# Editing a nanobody against CutA

A proline, its side chain closed into a ring with its own backbone, sits between a histidine and a tyrosine in a loop of the divalent-cation tolerance protein CutA from Hyphomicrobiales. This loop and the neighbouring helices form the site for a nanobody binder. Every structure and outcome described here is computed, and none has been measured.

Target sequence: MELMQDESPDRLVCVQVTYADAKLARAVAKEIVEKRLAACVHQVRISSTYVWEGKVEEEAEHLLTAKTTMLRARDLETFIRANHPYDEPEFLVLPADAASEGYAKWVRESVA

Starting nanobody: EVQLVESGGGLVQAGGSLRLSCVASGIISDGNFMAWYRQPPGNERDWVATIYQETILYADSVKGRFTVSRDNAKNTLYLQMNSLEPEDTATYYCWDKKRKIWGQGTLVTVSS

Numbering runs sequentially along each chain and follows no antibody scheme.

In the starting model, the binder's Phe33, Tyr52 and Lys97, one from each complementarity-determining region (CDR), gather around target residues Arg81 to Tyr86, where a helix runs into the loop. The binder's Trp47 and Leu57 lie along a second stretch, from Asp21 to Glu31. Salt bridges join binder Asp46 to target Lys23, binder Asp60 to target Arg26 and Lys30, and binder Lys100 to target Asp87.

Each trial makes one edit to the working design, the best nanobody so far, and is ranked against it.

## Trial 1: Arg99→Tyr

Arg99→Tyr, in CDR3, ranks higher and is kept. Neither side chain makes a lasting contact with the target, but the binder's Trp95 now rests against target Pro85. The benefit may therefore be indirect, arising from how CDR3 settles.

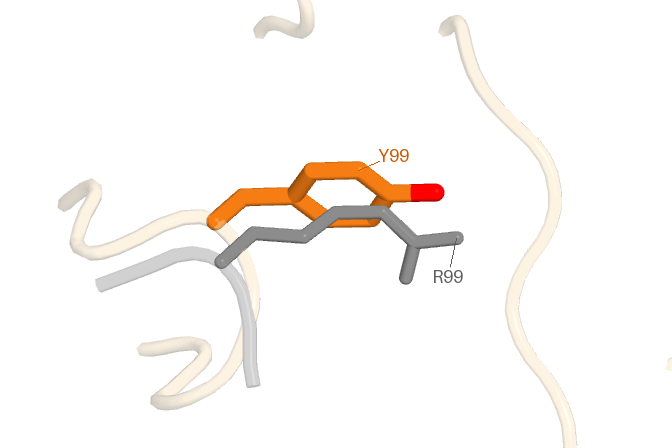
Arg99→Tyr, with the old side chain gray and the new one orange; target residues, blue in close-ups, are too distant to appear here. Each close-up shows one of several predicted models, with close polar atoms joined by dashes; the text counts only contacts that most of the models share.

## Trial 2: Lys97→Val

With Lys97→Val in CDR3, the design ranks lower, so lysine stays. Lysine donates hydrogen bonds to the backbone of target His84 and Tyr86 while leaning on Pro85. Valine still touches the proline but has no polar group to make those bonds. Their loss probably outweighs a new contact between binder Thr50 and target Leu24.

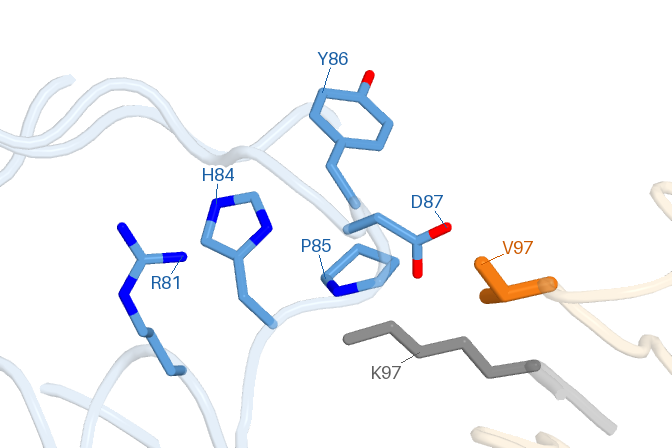
Lys97→Val beside target Arg81, His84, Pro85, Tyr86 and Asp87.

## Trial 3: Trp95→Asn

The CDR3 edit Trp95→Asn ranks far lower and is discarded. Tryptophan lies against target Pro85, whereas the asparagine variant cannot be placed reliably on the target. Aromatic faces pair well with proline rings, and a small amide is probably a poor substitute, although the tryptophan may also support the nanobody's own structure.

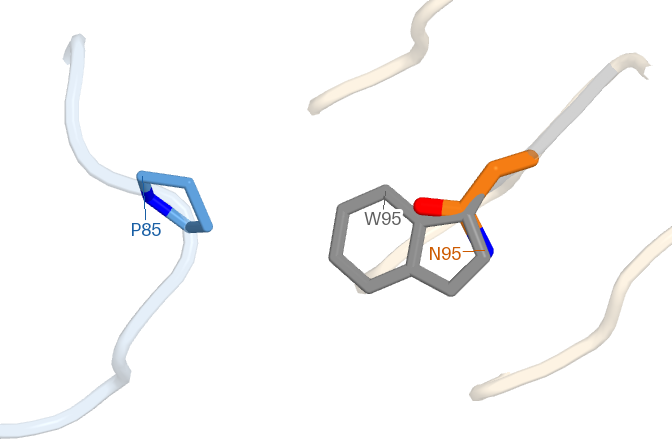
Trp95→Asn near target Pro85, with the variant laid onto the earlier design's pose.

## Trial 4: Leu57→Phe

Leu57→Phe, in CDR2, also ranks far lower, and leucine remains. Leucine sits against target Glu31, but with phenylalanine no dependable model of the complex emerges. The larger, rigid ring may not fit against this helix.

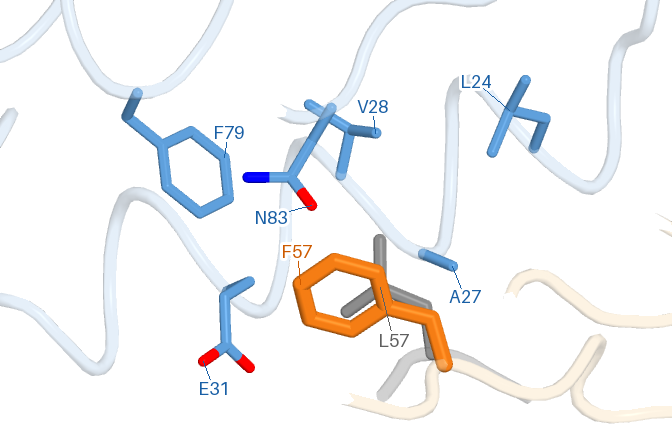
Leu57→Phe among target Leu24, Ala27, Val28, Glu31, Phe79 and Asn83.

## Trial 5: Phe33→Val

Phe33→Val, in CDR1, leaves the ranking about level and is not adopted. The ring contacts target Ala82, Asn83 and His84, while valine only grazes the first two. Binder Lys97 gains a contact with target His84, which may compensate. The ring's packing appears dispensable in this design.

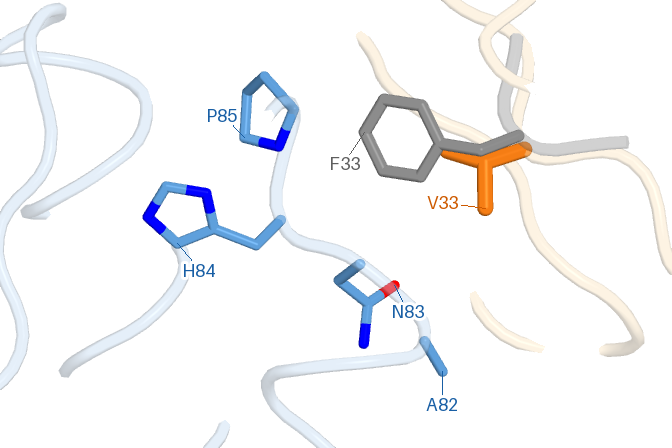
Phe33→Val facing target Ala82, Asn83, His84 and Pro85.

## Trial 6: Tyr52→Met

After Tyr52→Met in CDR2, the rank is about the same, and the working design stands. Methionine preserves tyrosine's contact with target Ala82 and extends to Asn83. Touching more of the helix end brings no evident gain by itself.

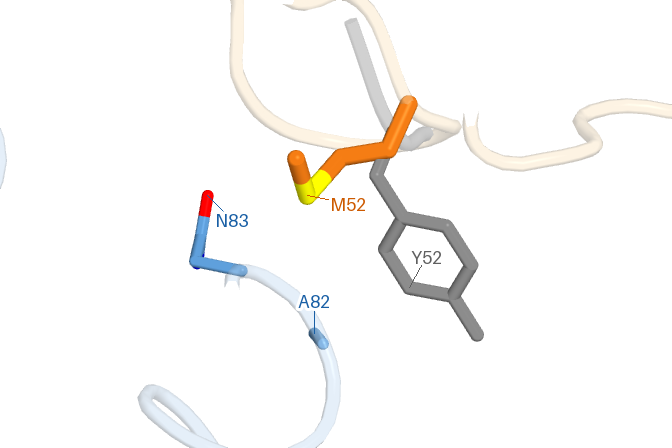
Tyr52→Met next to target Ala82 and Asn83.

## Trial 7: Tyr52→His

Tyr52→His ranks higher and enters the working design. Like tyrosine, histidine rests on target Ala82, but it also forms a hydrogen bond to that residue's backbone. Carbonyls in the last turn of a helix often lack partners within the helix, so they are open to an outside donor. Neither tyrosine nor methionine makes this bond, which is the likely source of the gain.

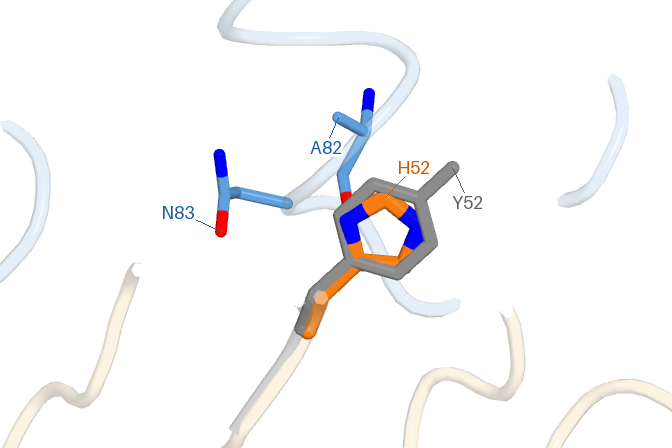
Tyr52→His with target Ala82 and Asn83.

## Trial 8: Phe33→Asp

A far lower rank follows Phe33→Asp, and the edit is dropped. Phenylalanine covers target Asn83, His84 and Pro85, while aspartate leaves the binding arrangement uncertain. Since valine is tolerated in trial 5, lost bulk seems an insufficient explanation. More plausibly, a negative charge sits badly among the backbone oxygens at the helix end.

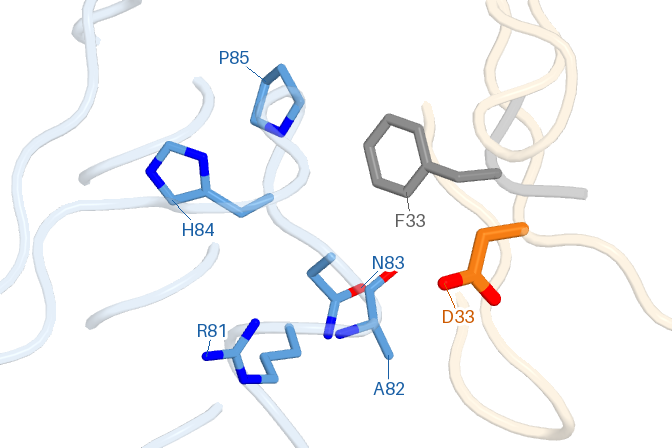
Phe33→Asp alongside target residues Arg81 to Pro85.

## Trial 9: Lys97→Arg

Lys97→Arg ranks about level with the working design, which keeps its lysine. On the target, arginine retains the backbone hydrogen bond to His84, trades the one to Tyr86 for one to Arg81, and adds a salt bridge with Asp87. Meanwhile, binder Trp95 loses contact with target Pro85. These gains and losses may cancel.

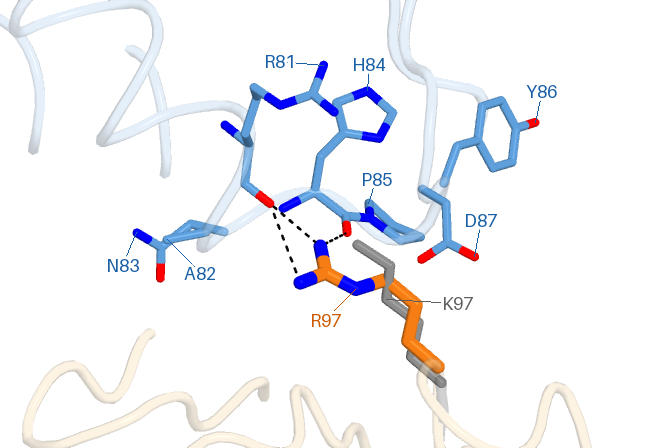
Lys97→Arg with target residues Arg81 to Asp87.

## Trial 10: Lys97→Asn

The design carrying Lys97→Asn ranks far lower and is set aside. Lysine bonds to the backbone of target His84 and Tyr86 and touches Pro85 and Asp87, but the variant has no trustworthy placement. Asparagine can donate hydrogen bonds, yet it is short and neutral. Together with valine and arginine, it suggests that this position needs reach, positive charge or both.

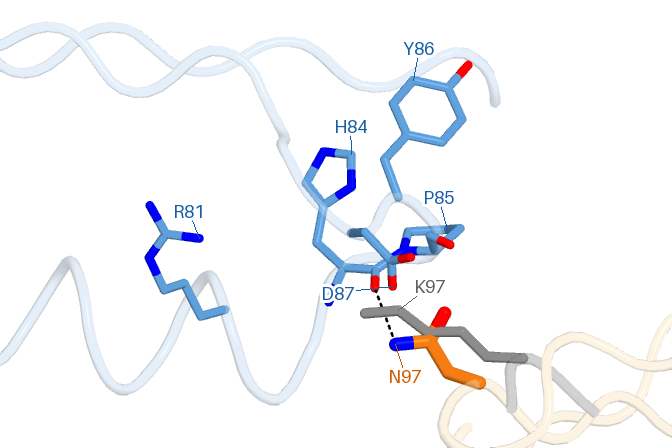
Lys97→Asn near target Arg81, His84, Pro85, Tyr86 and Asp87.

## Trial 11: Thr50→Met

Thr50→Met, in CDR2, ranks higher and is carried forward. Threonine only brushes target Leu24, whereas methionine lies against both Leu24 and Asn83. Binder Ala59 also comes into contact with target Lys23. The longer, flexible, nonpolar side chain probably fills space between the two target helices that threonine leaves open.

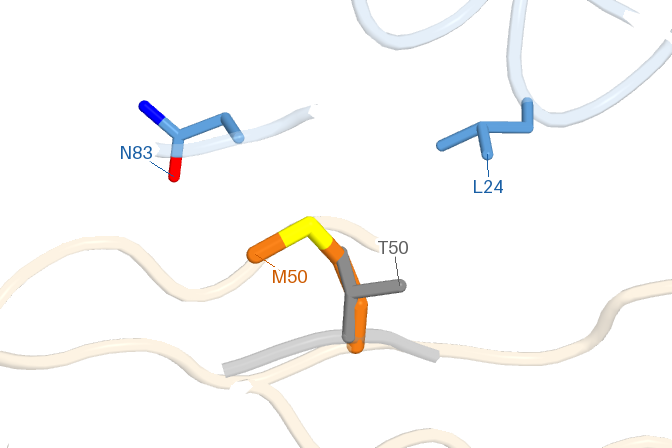
Thr50→Met with target Leu24 and Asn83.

## Trial 12: Leu57→Asp

With Leu57→Asp, the design ranks far lower, so leucine is retained. In the working design it meets target Ala27, Val28 and Glu31, while the variant yields no convincing complex. Aspartate would bring a charge to two nonpolar residues and could repel the glutamate. Given the phenylalanine result, both shape and nonpolar character seem to matter.

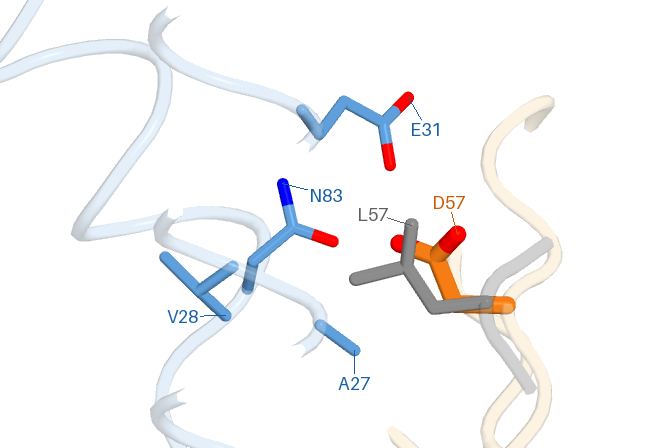
Leu57→Asp beside target Ala27, Val28, Glu31 and Asn83.

## Trial 13: Ala59→Ile

Ala59→Ile, in CDR2, ranks far lower and is rejected. Both side chains touch target Lys23, and the losses appear elsewhere: binder Phe33 parts from target His84 and Pro85, and binder Thr55 from target Asn83. Isoleucine branches close to the backbone, and bulk there may shift the nanobody enough to loosen distant contacts.

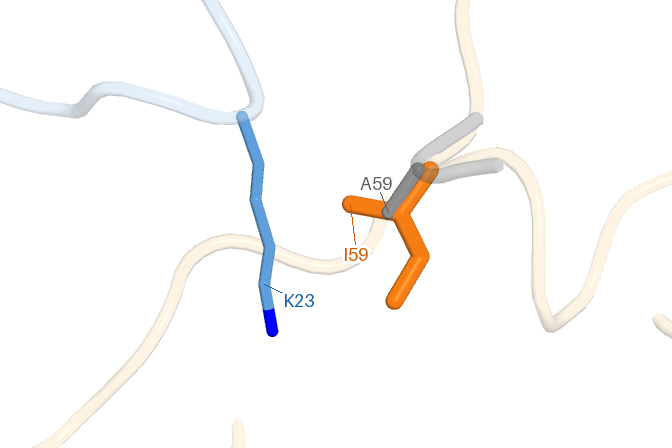
Ala59→Ile next to target Lys23.

## Trial 14: Phe33→Tyr

A higher rank follows Phe33→Tyr, which joins the working design. The ring keeps its contacts with target Asn83, His84 and Pro85, and tyrosine adds a hydrogen bond to the Asn83 backbone. As with binder His52, the likely benefit is a donor placed at the end of the target helix.

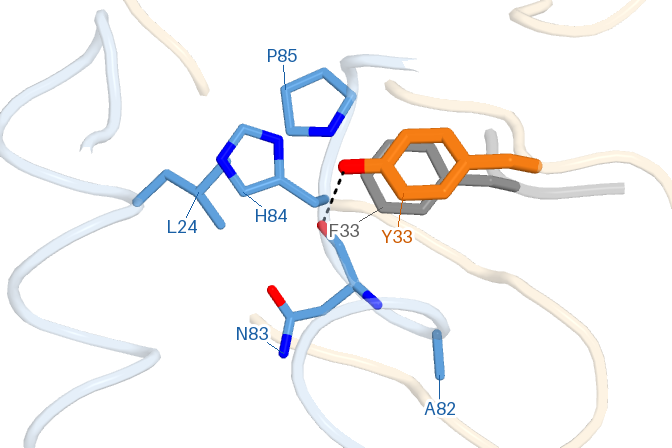
Phe33→Tyr among target Leu24, Ala82, Asn83, His84 and Pro85.

## Trial 15: Ala59→Gln

Ala59→Gln makes little difference to the rank, and alanine stays. Glutamine maintains the contact with target Lys23 and adds a hydrogen bond to it. A bond between two flexible side chains may return little more than it costs to order them. Tolerance of glutamine also suggests that isoleucine's problem is shape more than size.

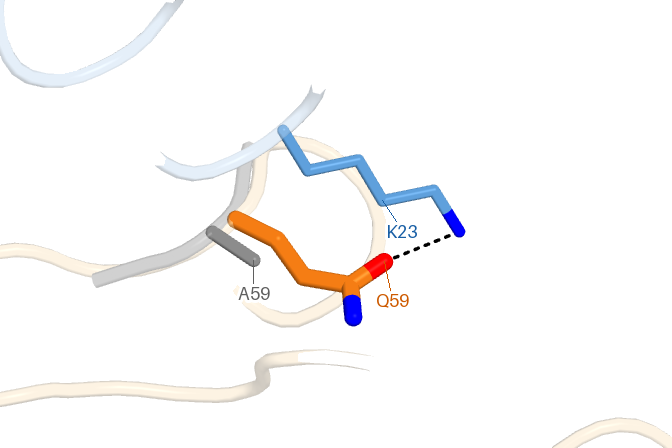
Ala59→Gln beside target Lys23.

## Trial 16: Ile56→Pro

The CDR2 edit Ile56→Pro ranks lower and is not kept. Neither residue has a persistent target contact, yet binder Tyr33 loses touch with target Pro85, and binder Lys97 with target Asp87. Proline restricts the backbone and removes an amide hydrogen, so it may reshape CDR2 and disturb the wider fit.

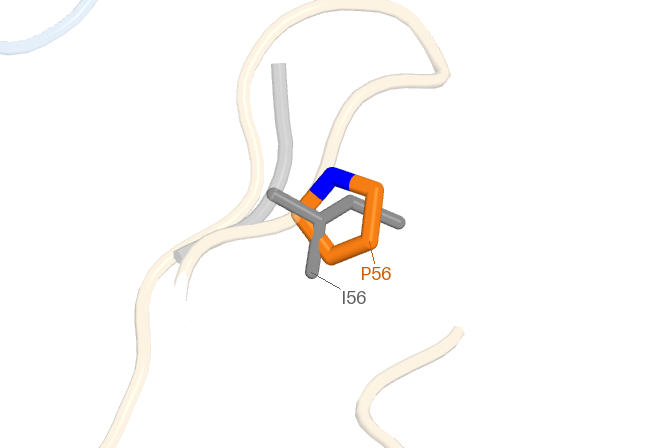
Ile56→Pro, with no target residue near enough to be drawn.

## Phe33→Tyr + Thr50→Met + Tyr52→His + Arg99→Tyr

The best design carries these four edits. It ranks far higher than the starting nanobody, and its interface is predicted with confidence.

Final nanobody: EVQLVESGGGLVQAGGSLRLSCVASGIISDGNYMAWYRQPPGNERDWVAMIHQETILYADSVKGRFTVSRDNAKNTLYLQMNSLEPEDTATYYCWDKKYKIWGQGTLVTVSS

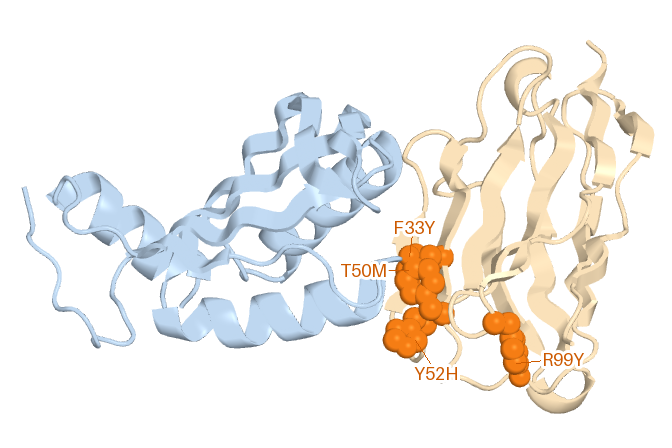
The whole final complex, with the target pale blue, the binder pale orange and the side chains that differ from the start as orange spheres.

## What this target wants from a binder

The predictions favor hydrogen-bond donors directed at the target backbone from Ala82 to Tyr86. On the binder, that means Tyr33, His52 and a long, positive side chain at position 97. They also favor Trp95 against target Pro85, apparently helped by tyrosine at binder position 99.

Along the helices, the preferred binder residues are nonpolar and moderate in size: Met50 contacts target Asn83 in the final model, and Leu57 contacts target Glu31 and Asn83. The binder's Trp47 and the salt bridges from its Asp46, Asp60 and Lys100 are still present, although no trial tests their importance.

On the binder, the predictions disfavor aspartate at 33 or 57, phenylalanine at 57, asparagine at 95, short neutral residues at 97, branching near the backbone at 59 and proline at 56. An added contact does not assure better predicted binding, so each edit is best judged by what happens across the whole interface.